# Tuning an antibody against a DUF5348 protein

The target was a DUF5348 domain-containing protein from Paenibacillaceae: MRKNAFLTYDPSKDQWGVKLRGRWYRMSCGERFGLKIGRTYVGCRLELDTTWYVELPDNTRFILHPRSAYSVSVEA

The starting binder was an antibody Fv, a pair of heavy and light variable domains: VH: EVKLVESGGGLVKPGGSLKLSCAASGFTVNDYFMSWIRQTPEKRLEWVATISGVKSYTYYPDSVKGRFTISKDNARNTLYLQMSSLRSGDTALYYCTRDDVDILAMDVWGQGTTVTVSS VL: DVLMTQTPLSLPVSLGDQASISCRSSQSLDNGITAILLEWYLQKPGQSPKLLIYKVSDRFSGVPDRFSGSGSGTDFTLKISRVEAEDLGVYYCFQATGEPETFGSGTKLEIK

The two are predicted to dock like this:
């Protein structure tokens, strides 16, 4: 598991991804990762409806803003 | 070489309209977040508008929302700012900018085009 | 709106001096979720602004290591360890964490 990666938006492809060891990896809909909230990582799943969001364990939709970078934990 | 060149500035009366252009070379405008930033006569910098890449989402501060429209022409690789209902407070040097995907910051700026709103 | 207050407004220095420029936001840029998008730009006389620092402390490509950024919450600092003539101009901080994105008022670095 890799902590403190950044989930960022690729405007050229309308995709989200993470950069690991200098290489950018696209995150697909349905992929799971940890979203850093405060000091903890909360498990979530990337999804697309009318906008990009992550689904949290309590089924809350957390809207991703394309101009933001999110701290995440991902499997290498 | 990556370059941005603004044009279309000029003198306009309050309530008037003006369309600015920003010609890009060395990269594809539609692949990036592109913005307009203005510098007032007092040398303050203000964000004016942003357009996203292929989805073309647009963002504006309240001070220009409803009066300004950011757009692009992919065939000409050119960014535009359509300004209407101009006020004296819109007098500024207008820059176009590109955001880098990885750093999320304005890594390329043009030299600017001047808009003067005066009676 | 997030107000960005820079101090000092003018910073007279001698070449070789250390310089420090402060930027304070009216509300925290650390929301516990997103990266802090706090940047520093230098505008030399007659030029457009140029990026120096992004994400609080990361130097843009080609920026000398005498420039360093730091800070968190509401308080951010740009330091120049040894001022050179090419460093003179107006420094602006900029935040893109909160909407609308906002610039600081600027700090003019000039020779005594």
């Amino acid at each position: 598991m890799r902590k403190n990666a950044f989930l960022t938006y690729d405007p050229s492809k309308d995709q989200w991804g993470v950069k690991l060891r200098g290489r950018w990896y696209r995150m697909s809909c349905g992929e799971r990762f940890g979203l850093k909230i405060g000091r903890t990582y909360v498990g979530c799943r990337l999804e697309l409806d009318t906008t990009w969001y992550v689904e949290l364990p309590d089924n809350t939709r957390f809207i991703l803003h394309p101009r933001s970078a999110y701290s995440v934990s991902v499997e290498a | 070489e990556v370059k941005l060149v603004e044009s279309g500035g000029g003198l306009v009366k309050p309530g008037g309209s003006l369309k600015l252009s920003c010609a890009a070379s060395g990269f594809t405008v539609n692949d990036y977040f592109m913005s307009w930033i203005r510098q007032t006569p007092e040398k303050r910098l203000e964000w004016v508008a942003t357009i996203s890449g292929v989805k073309s989402y647009t963002y504006y501060p309240d001070s220009v929302k409803g009066r300004f429209t950011i757009s692009k022409d992919n065939a000409r690789n050119t960014l535009y700012l359509q300004m209407s209902s101009l006020r004296s407070g819109d007098t500024a040097l207008y820059y176009c900018t590109r955001d880098d995907v990885d750093i999320l910051a304005m890594d390329v700026w043009g030299q600017g085009t001047t808009v003067t709103v005066s009676s | 709106d997030v107000l960005m207050t820079q101090t000092p407004l003018s910073l007279p220095v001698s070449l070789g001096d250390q310089a420090s420029i402060s930027c304070r936001s009216s509300q925290s840029l650390d929301n516990g979720i997103t990266a802090i998008l706090l940047e520093w730009y230098l505008q030399k006389p007659g030029q457009s602004p140029k990026l120096l620092i992004y994400k609080v402390s990361d130097r843009f490509s080609g920026v000398p290591d005498r420039f360093s950024g730091s800070g968190s919450g509401t308080d951010f600092t740009l330091k120049i360890s040894r001022v050179e003539a090419e460093d003179l101009g107006v420094y602006y901080c900029f935040q893109a964490t909160g909407e609308p994105e906002t610039f600081g008022s600027g700090t003019k670095l000039e020779i005594k």

The heavy chain covered the target's Y9 to D14 stretch and reached loop residues P66 and R67. The light chain lay along S68 to Y70, touching F6 and F62. Numbering is sequential along each chain, and binder residues are marked heavy or light, so unmarked residues belong to the target.

All structures and binding changes here were computed, not measured, with each outcome reflecting a model's assessment of the predicted interface.

## 1. Heavy D31L

Leucine replaced heavy D31, which rested against S12. According to the structural model, this sharply decreased binding, and the antibody could no longer be placed reliably. A large hydrophobic side chain probably suited this polar spot poorly.

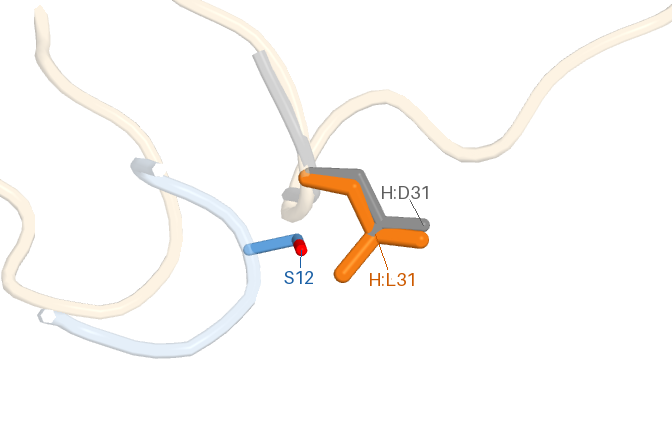
Heavy D31L is overlaid on the earlier pose, with the old side chain gray, the new one orange and target S12 blue. These views use one predicted model apiece and draw its polar contacts as dashes; the text counts only contacts that most of the models share.

## 2. Heavy N30Q, D31S and G53L

Heavy N30 and G53, both grazing target P11, became glutamine and leucine, while heavy D31, against S12, became serine. Edited this way, the antibody was predicted to bind far less strongly. No dependable pose emerged. Leucine may have crowded the glycine's position, though it was not tested alone.

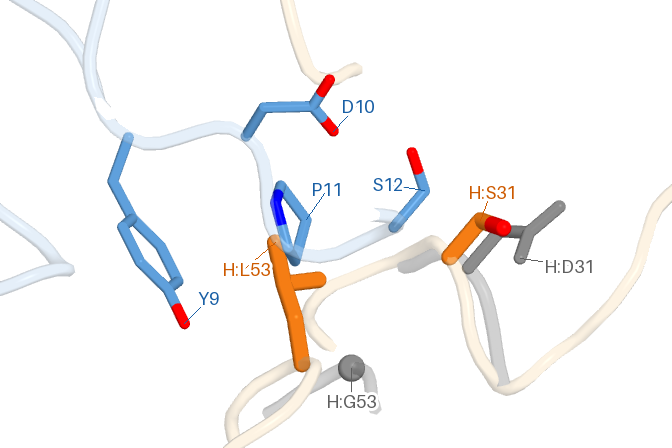
Heavy G53L and D31S are overlaid on the earlier pose beside target Y9, D10, P11 and S12.

## 3. Heavy Y32R and K55Y

Arginine replaced heavy Y32, at the edge of P11, and tyrosine replaced heavy K55, against D14. Scoring the pair suggested poorer predicted binding. The pose was uncertain, but removing a positive charge beside acidic D14 could have contributed.

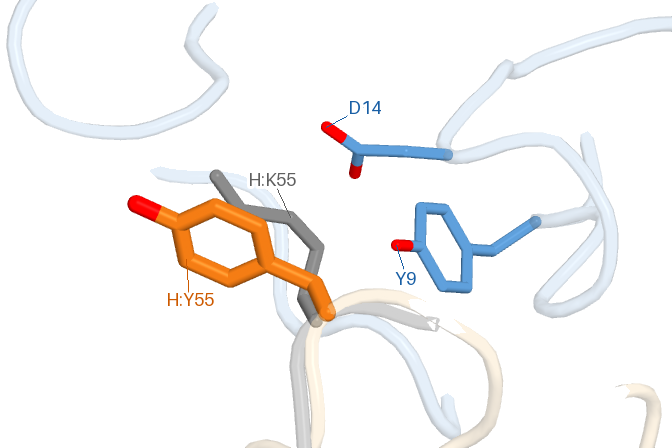
Heavy K55Y is shown with target Y9 and D14.

## 4. Heavy D31A and light G32V

Heavy D31, touching S12, became alanine. Light G32, whose backbone hydrogen-bonded to that of G38, became valine. As I read the prediction, this was a loss for binding. The model found no convincing placement; branched valine may have resisted a backbone shape that glycine allowed.

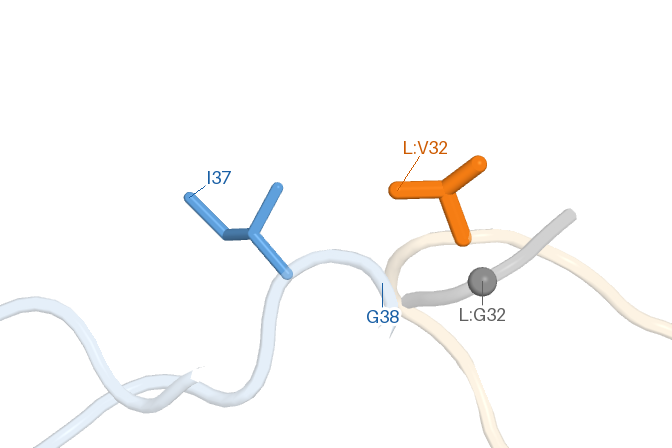
Light G32V is shown with target I37 and G38.

## 5. Heavy D31S

Heavy D31, against S12, became serine on its own. Carrying this mutation, the modelled complex appeared about as stable as the starting one, which remained the working design. Serine kept the contact, suggesting that a small polar group sufficed without the charge.

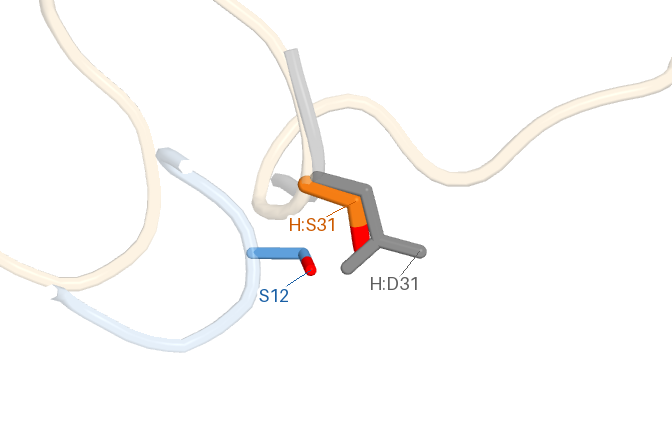
Heavy D31S appears beside target S12.

## 6. Light I33L and A35L

Leucines replaced light I33, which touched F62 and Y70, and light A35, which touched F6 and shared a backbone hydrogen bond with A69. According to the model, the pair increased binding, and this became the working design.

The old contacts survived. Light L33 added target L35 and a backbone hydrogen bond with S71, while light L35 added packing against A69. Elsewhere, heavy T50 hydrogen-bonded to R67. Together, the leucines probably covered the hydrophobic patch more fully.

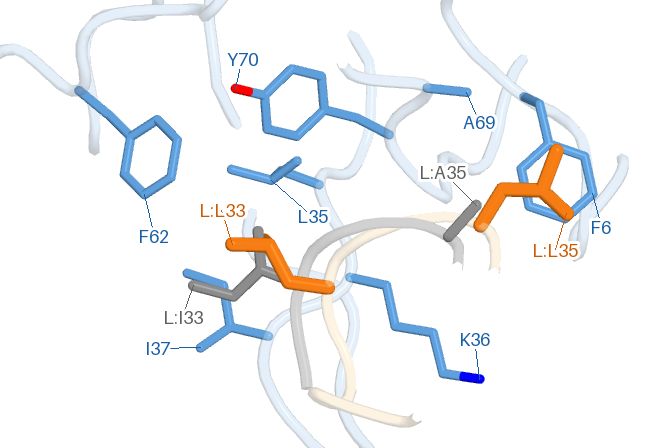
Light I33L and A35L appear among target F6, L35, F62, A69 and Y70.

## 7. Heavy F33L and V54I, light T34Y

Heavy F33, contacting Y9, P11, P66 and R67, became leucine. Heavy V54, lying along P11 to D14, became isoleucine, and light T34, against A69 and Y70, became tyrosine. Scoring pointed to poorer predicted binding, so the variant was dropped.

Heavy L33 no longer reached R67, although heavy S35 and light A96 now did, and heavy I54 added K13. Losing the aromatic ring against arginine may have outweighed those gains, but the effects could not be separated.

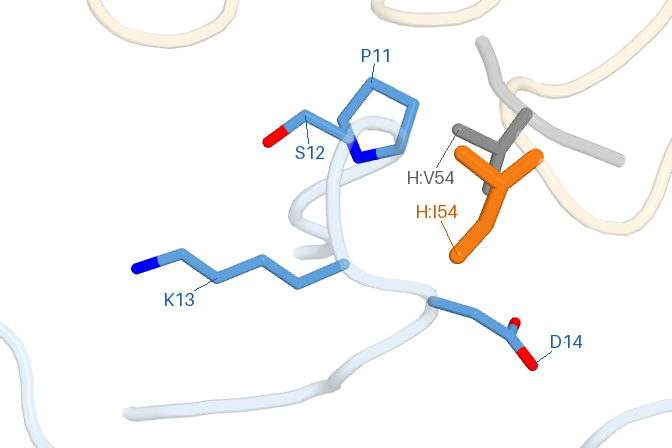
Heavy V54I is shown with target P11, S12, K13 and D14.

## 8. Heavy Y59L and light L35F

Heavy Y59, just brushing P66, became leucine, and light L35, against F6 and A69, became phenylalanine. The way I see it, the prediction was a large loss for binding. No reliable pose remained. The rigid ring may have been too bulky beside the backbone pairing with A69.

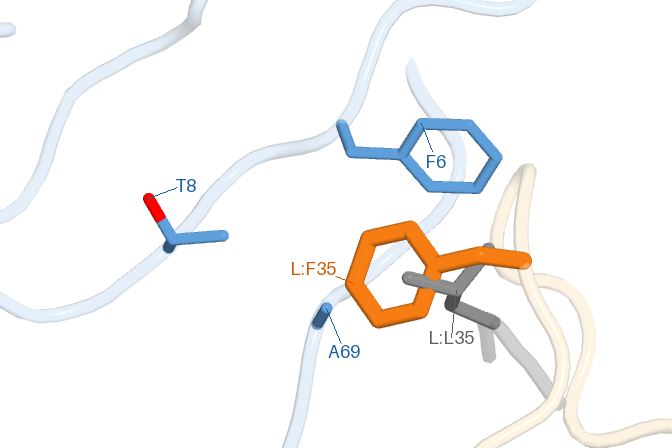
Light L35F is overlaid on the earlier pose near target F6, T8 and A69.

## 9. Heavy F33Q and G53T

Glutamine replaced heavy F33, set among Y9, P11, P66 and R67, and threonine replaced heavy G53, skimming P11. With these mutations, the antibody was expected to bind far less strongly. Its placement was unresolved, leaving lost aromatic packing and a crowded loop as plausible causes.

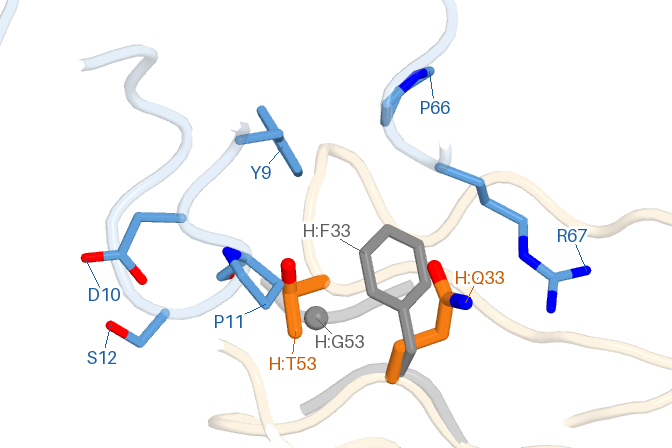
Heavy F33Q and G53T are overlaid on the earlier pose near target Y9, P11, P66 and R67.

## 10. Heavy Y32F and D99G, light L37Q

Heavy Y32, grazing P11, lost its hydroxyl. Heavy D99 and light L37, both at the fringe of R67, became glycine and glutamine. Carrying all three, the modelled complex appeared more stable, and it became the working design.

Light Q37 hydrogen-bonded to the backbone of R67, something a leucine side chain cannot do. Heavy F32 still grazed P11, and heavy G99 made no lasting contact. The new bond is an appealing explanation, but the credit belongs to the trio.

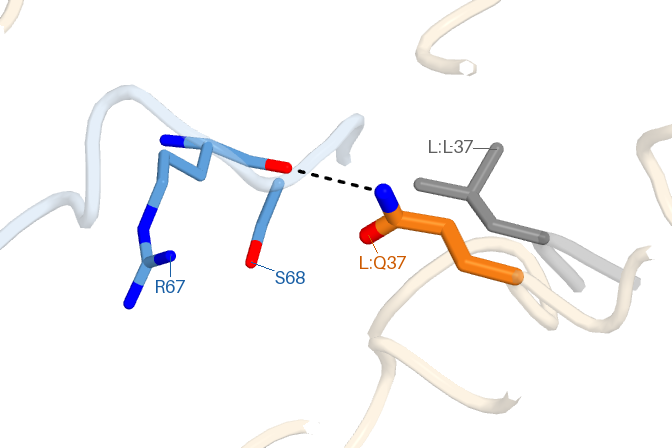
Light L37Q appears with target R67 and S68.

## 11. Light L33F and T34D

Light L33, against target L35, F62 and Y70, became phenylalanine, while light T34, against S68 and Y70, became aspartate. Scoring suggested much poorer predicted binding, and the variant was discarded. Without a trustworthy pose, excess bulk and a charge beside the hydrophobic patch were only candidate explanations.

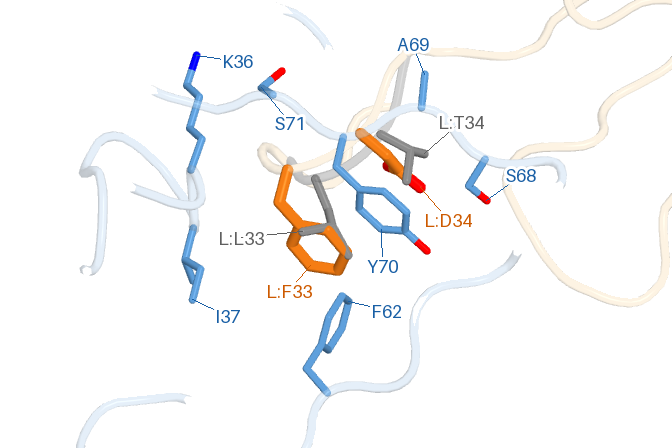
Light L33F and T34D are shown near target F62, S68, Y70 and S71.

## 12. Heavy F33L, light G32Y and L33P

Leucine replaced heavy F33 amid Y9, P11, P66 and R67. Light G32, backbone-bonded to G38, became tyrosine, and light L33, on target L35, F62 and Y70, became proline. According to the model, binding decreased greatly.

The pose shifted. Heavy L33 kept its partners, but light Y32 lost G38, and light P33 lost F62 despite bonding to the backbone of S71. Removing a flexible glycine and adding a rigid proline probably distorted the light-chain loop.

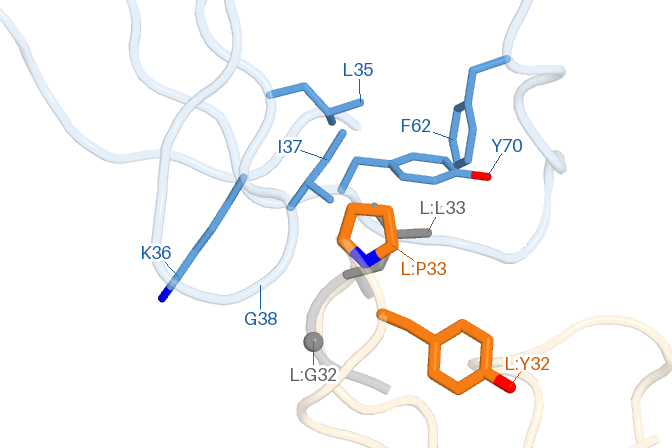
Light L33P and G32Y appear with target L35, G38, F62 and Y70.

## 13. Light G32R and L35F

Arginine replaced light G32, the backbone partner of G38, and phenylalanine replaced light L35, against F6 and A69. So edited, the antibody was predicted to bind far more weakly. It had no dependable placement. Every variant replacing this glycine or adding this phenylalanine had fared poorly, hinting at tight shape requirements, though neither change was isolated.

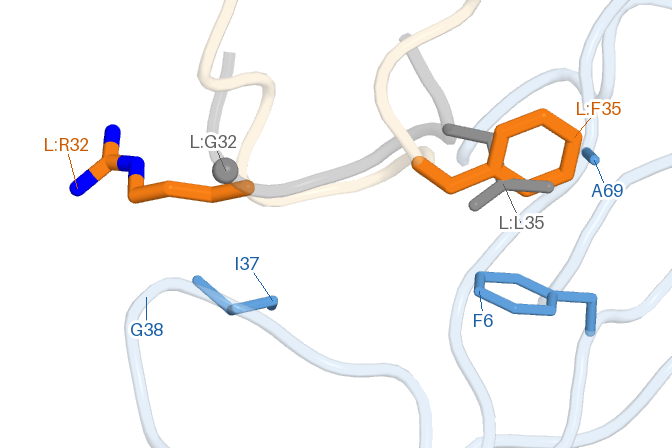
Light L35F and G32R are shown with target F6, I37, G38 and A69.

## 14. Heavy V54I, K55R and Y59H

Heavy V54, along P11 to D14, became isoleucine; heavy K55, on D14, became arginine; and heavy Y59, on R67, became histidine. I read the prediction as roughly a non-event for binding, and the working design stayed.

Heavy R55 formed a salt bridge with D14, heavy Y57 gained Y9 and D14, and heavy H59 moved to P66. Losses elsewhere, including heavy F33's contact with P11, may have offset the additions.

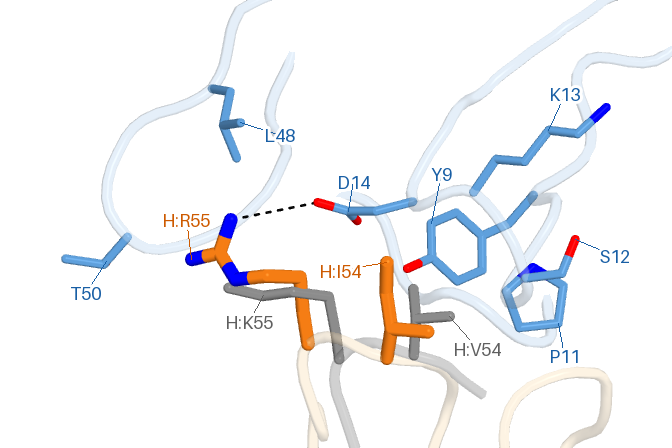
Heavy V54I and K55R appear near target Y9 and P11 through D14.

## 15. Heavy G53S

Heavy G53, in faint contact with P11, became serine. Carrying this mutation, the modelled complex appeared far less stable than the working design.

Serine pressed against P11 and hydrogen-bonded to its backbone, while heavy V54 lost K13 and light T34 lost S68. These contacts hardly explain so large a drop. The loop may need glycine's backbone freedom, which would also fit the leucine and threonine variants.

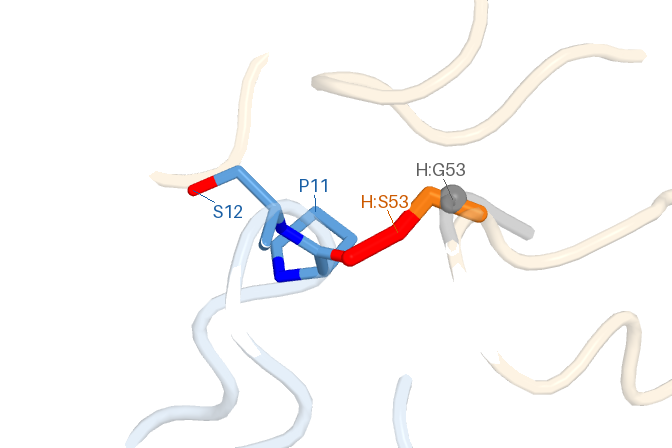
Heavy G53S is shown with target P11 and S12.

## 16. Heavy S52I

Heavy S52, which had no consistent target contact, became isoleucine. According to the structural model, binding increased greatly, making this the working design.

Heavy I52 settled against Y9 and P66, taking them over from heavy F33. Heavy Y57 also gained contact with Y9 and a hydrogen bond to D14. Isoleucine probably filled a hydrophobic gap by the tyrosine and proline rings that serine had left open.

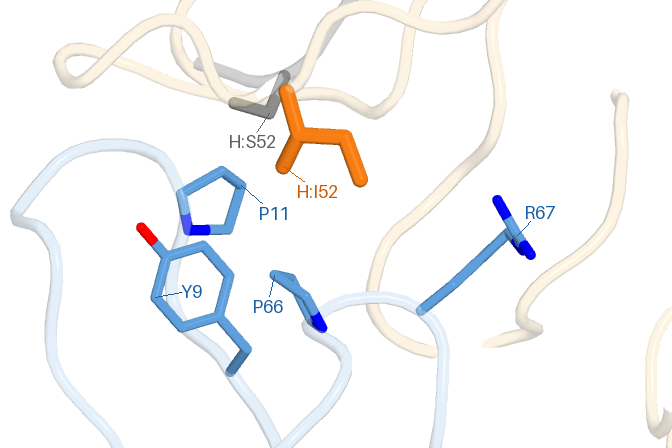
Heavy S52I appears among target Y9, P11, P66 and R67.

## 17. Heavy I52T

Threonine replaced heavy I52, which lay against Y9 and P66. Scoring suggested poorer predicted binding, so isoleucine stayed. Threonine kept only P66, and heavy F33 returned to both residues. Although also branched, threonine is shorter and polar, supporting the idea that hydrophobic reach mattered here.

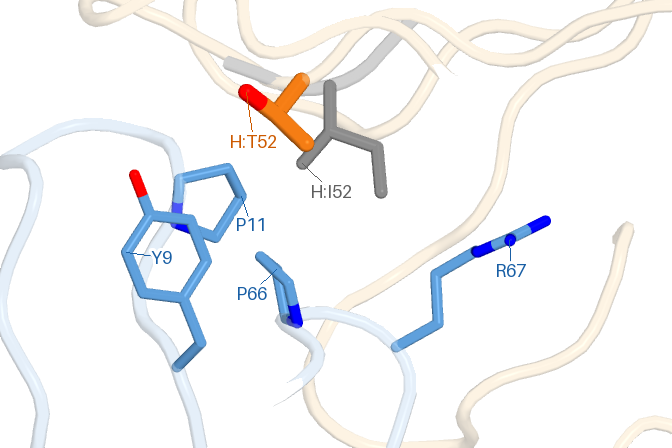
Heavy I52T appears among target Y9, P11, P66 and R67.

## 18. Heavy F32W

Heavy F32, at the margin of P11, became tryptophan. As I see the prediction, this was a loss for binding, and phenylalanine stayed. Tryptophan still only brushed P11, and heavy F33 regained P66, so the contacts do not explain the decline.

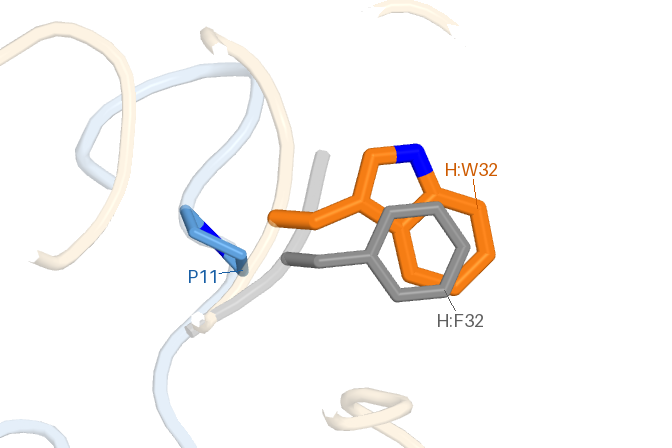
Heavy F32W is shown beside target P11.

## What this target wants from a binder

Variant 16 was the best overall, with far better predicted binding than the start and a confidently modelled interface. It carried heavy Y32F, S52I and D99G with light I33L, A35L and L37Q.

The final sequence: VH: EVKLVESGGGLVKPGGSLKLSCAASGFTVNDFFMSWIRQTPEKRLEWVATIIGVKSYTYYPDSVKGRFTISKDNARNTLYLQMSSLRSGDTALYYCTRGDVDILAMDVWGQGTTVTVSS VL: DVLMTQTPLSLPVSLGDQASISCRSSQSLDNGLTLIQLEWYLQKPGQSPKLLIYKVSDRFSGVPDRFSGSGSGTDFTLKISRVEAEDLGVYYCFQATGEPETFGSGTKLEIK

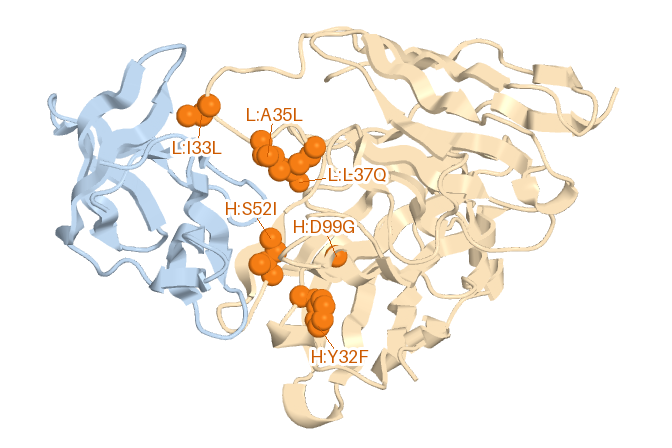
The final complex shows the target in pale blue and the binder in pale orange, with side chains that differ from the start as orange spheres.

On the heavy chain, the predictions favored hydrophobic cover for the target's rings. The clearest case was isoleucine at heavy 52, against Y9 and P66. Beside it, aromatic heavy F33 covered P11 and R67, heavy V54 paired with the backbone of P11, and heavy K55 and Y57 met target D14. Heavy 31 accepted either aspartate or serine against S12.

On the light chain, the predictions favored leucines at light 33 and 35, covering the patch around target F6, F62 and Y70 while bonding to the backbones of S71 and A69. Target R67 had polar partners, with light Q37 on its backbone and light E101 forming a salt bridge. The light-chain preferences all came from grouped mutations, so they are less certain individually.

The predictions argued directly against leucine at heavy 31, tryptophan at heavy 32, small polar residues at heavy 52 and even serine in place of heavy G53. More tentatively, they disfavored replacing light G32, removing the ring of heavy F33, or putting phenylalanine at light 33 or 35. Extra hydrogen bonds alone did not guarantee a predicted gain: the favored designs kept those two glycines and fitted medium-sized hydrophobic side chains against the target's rings.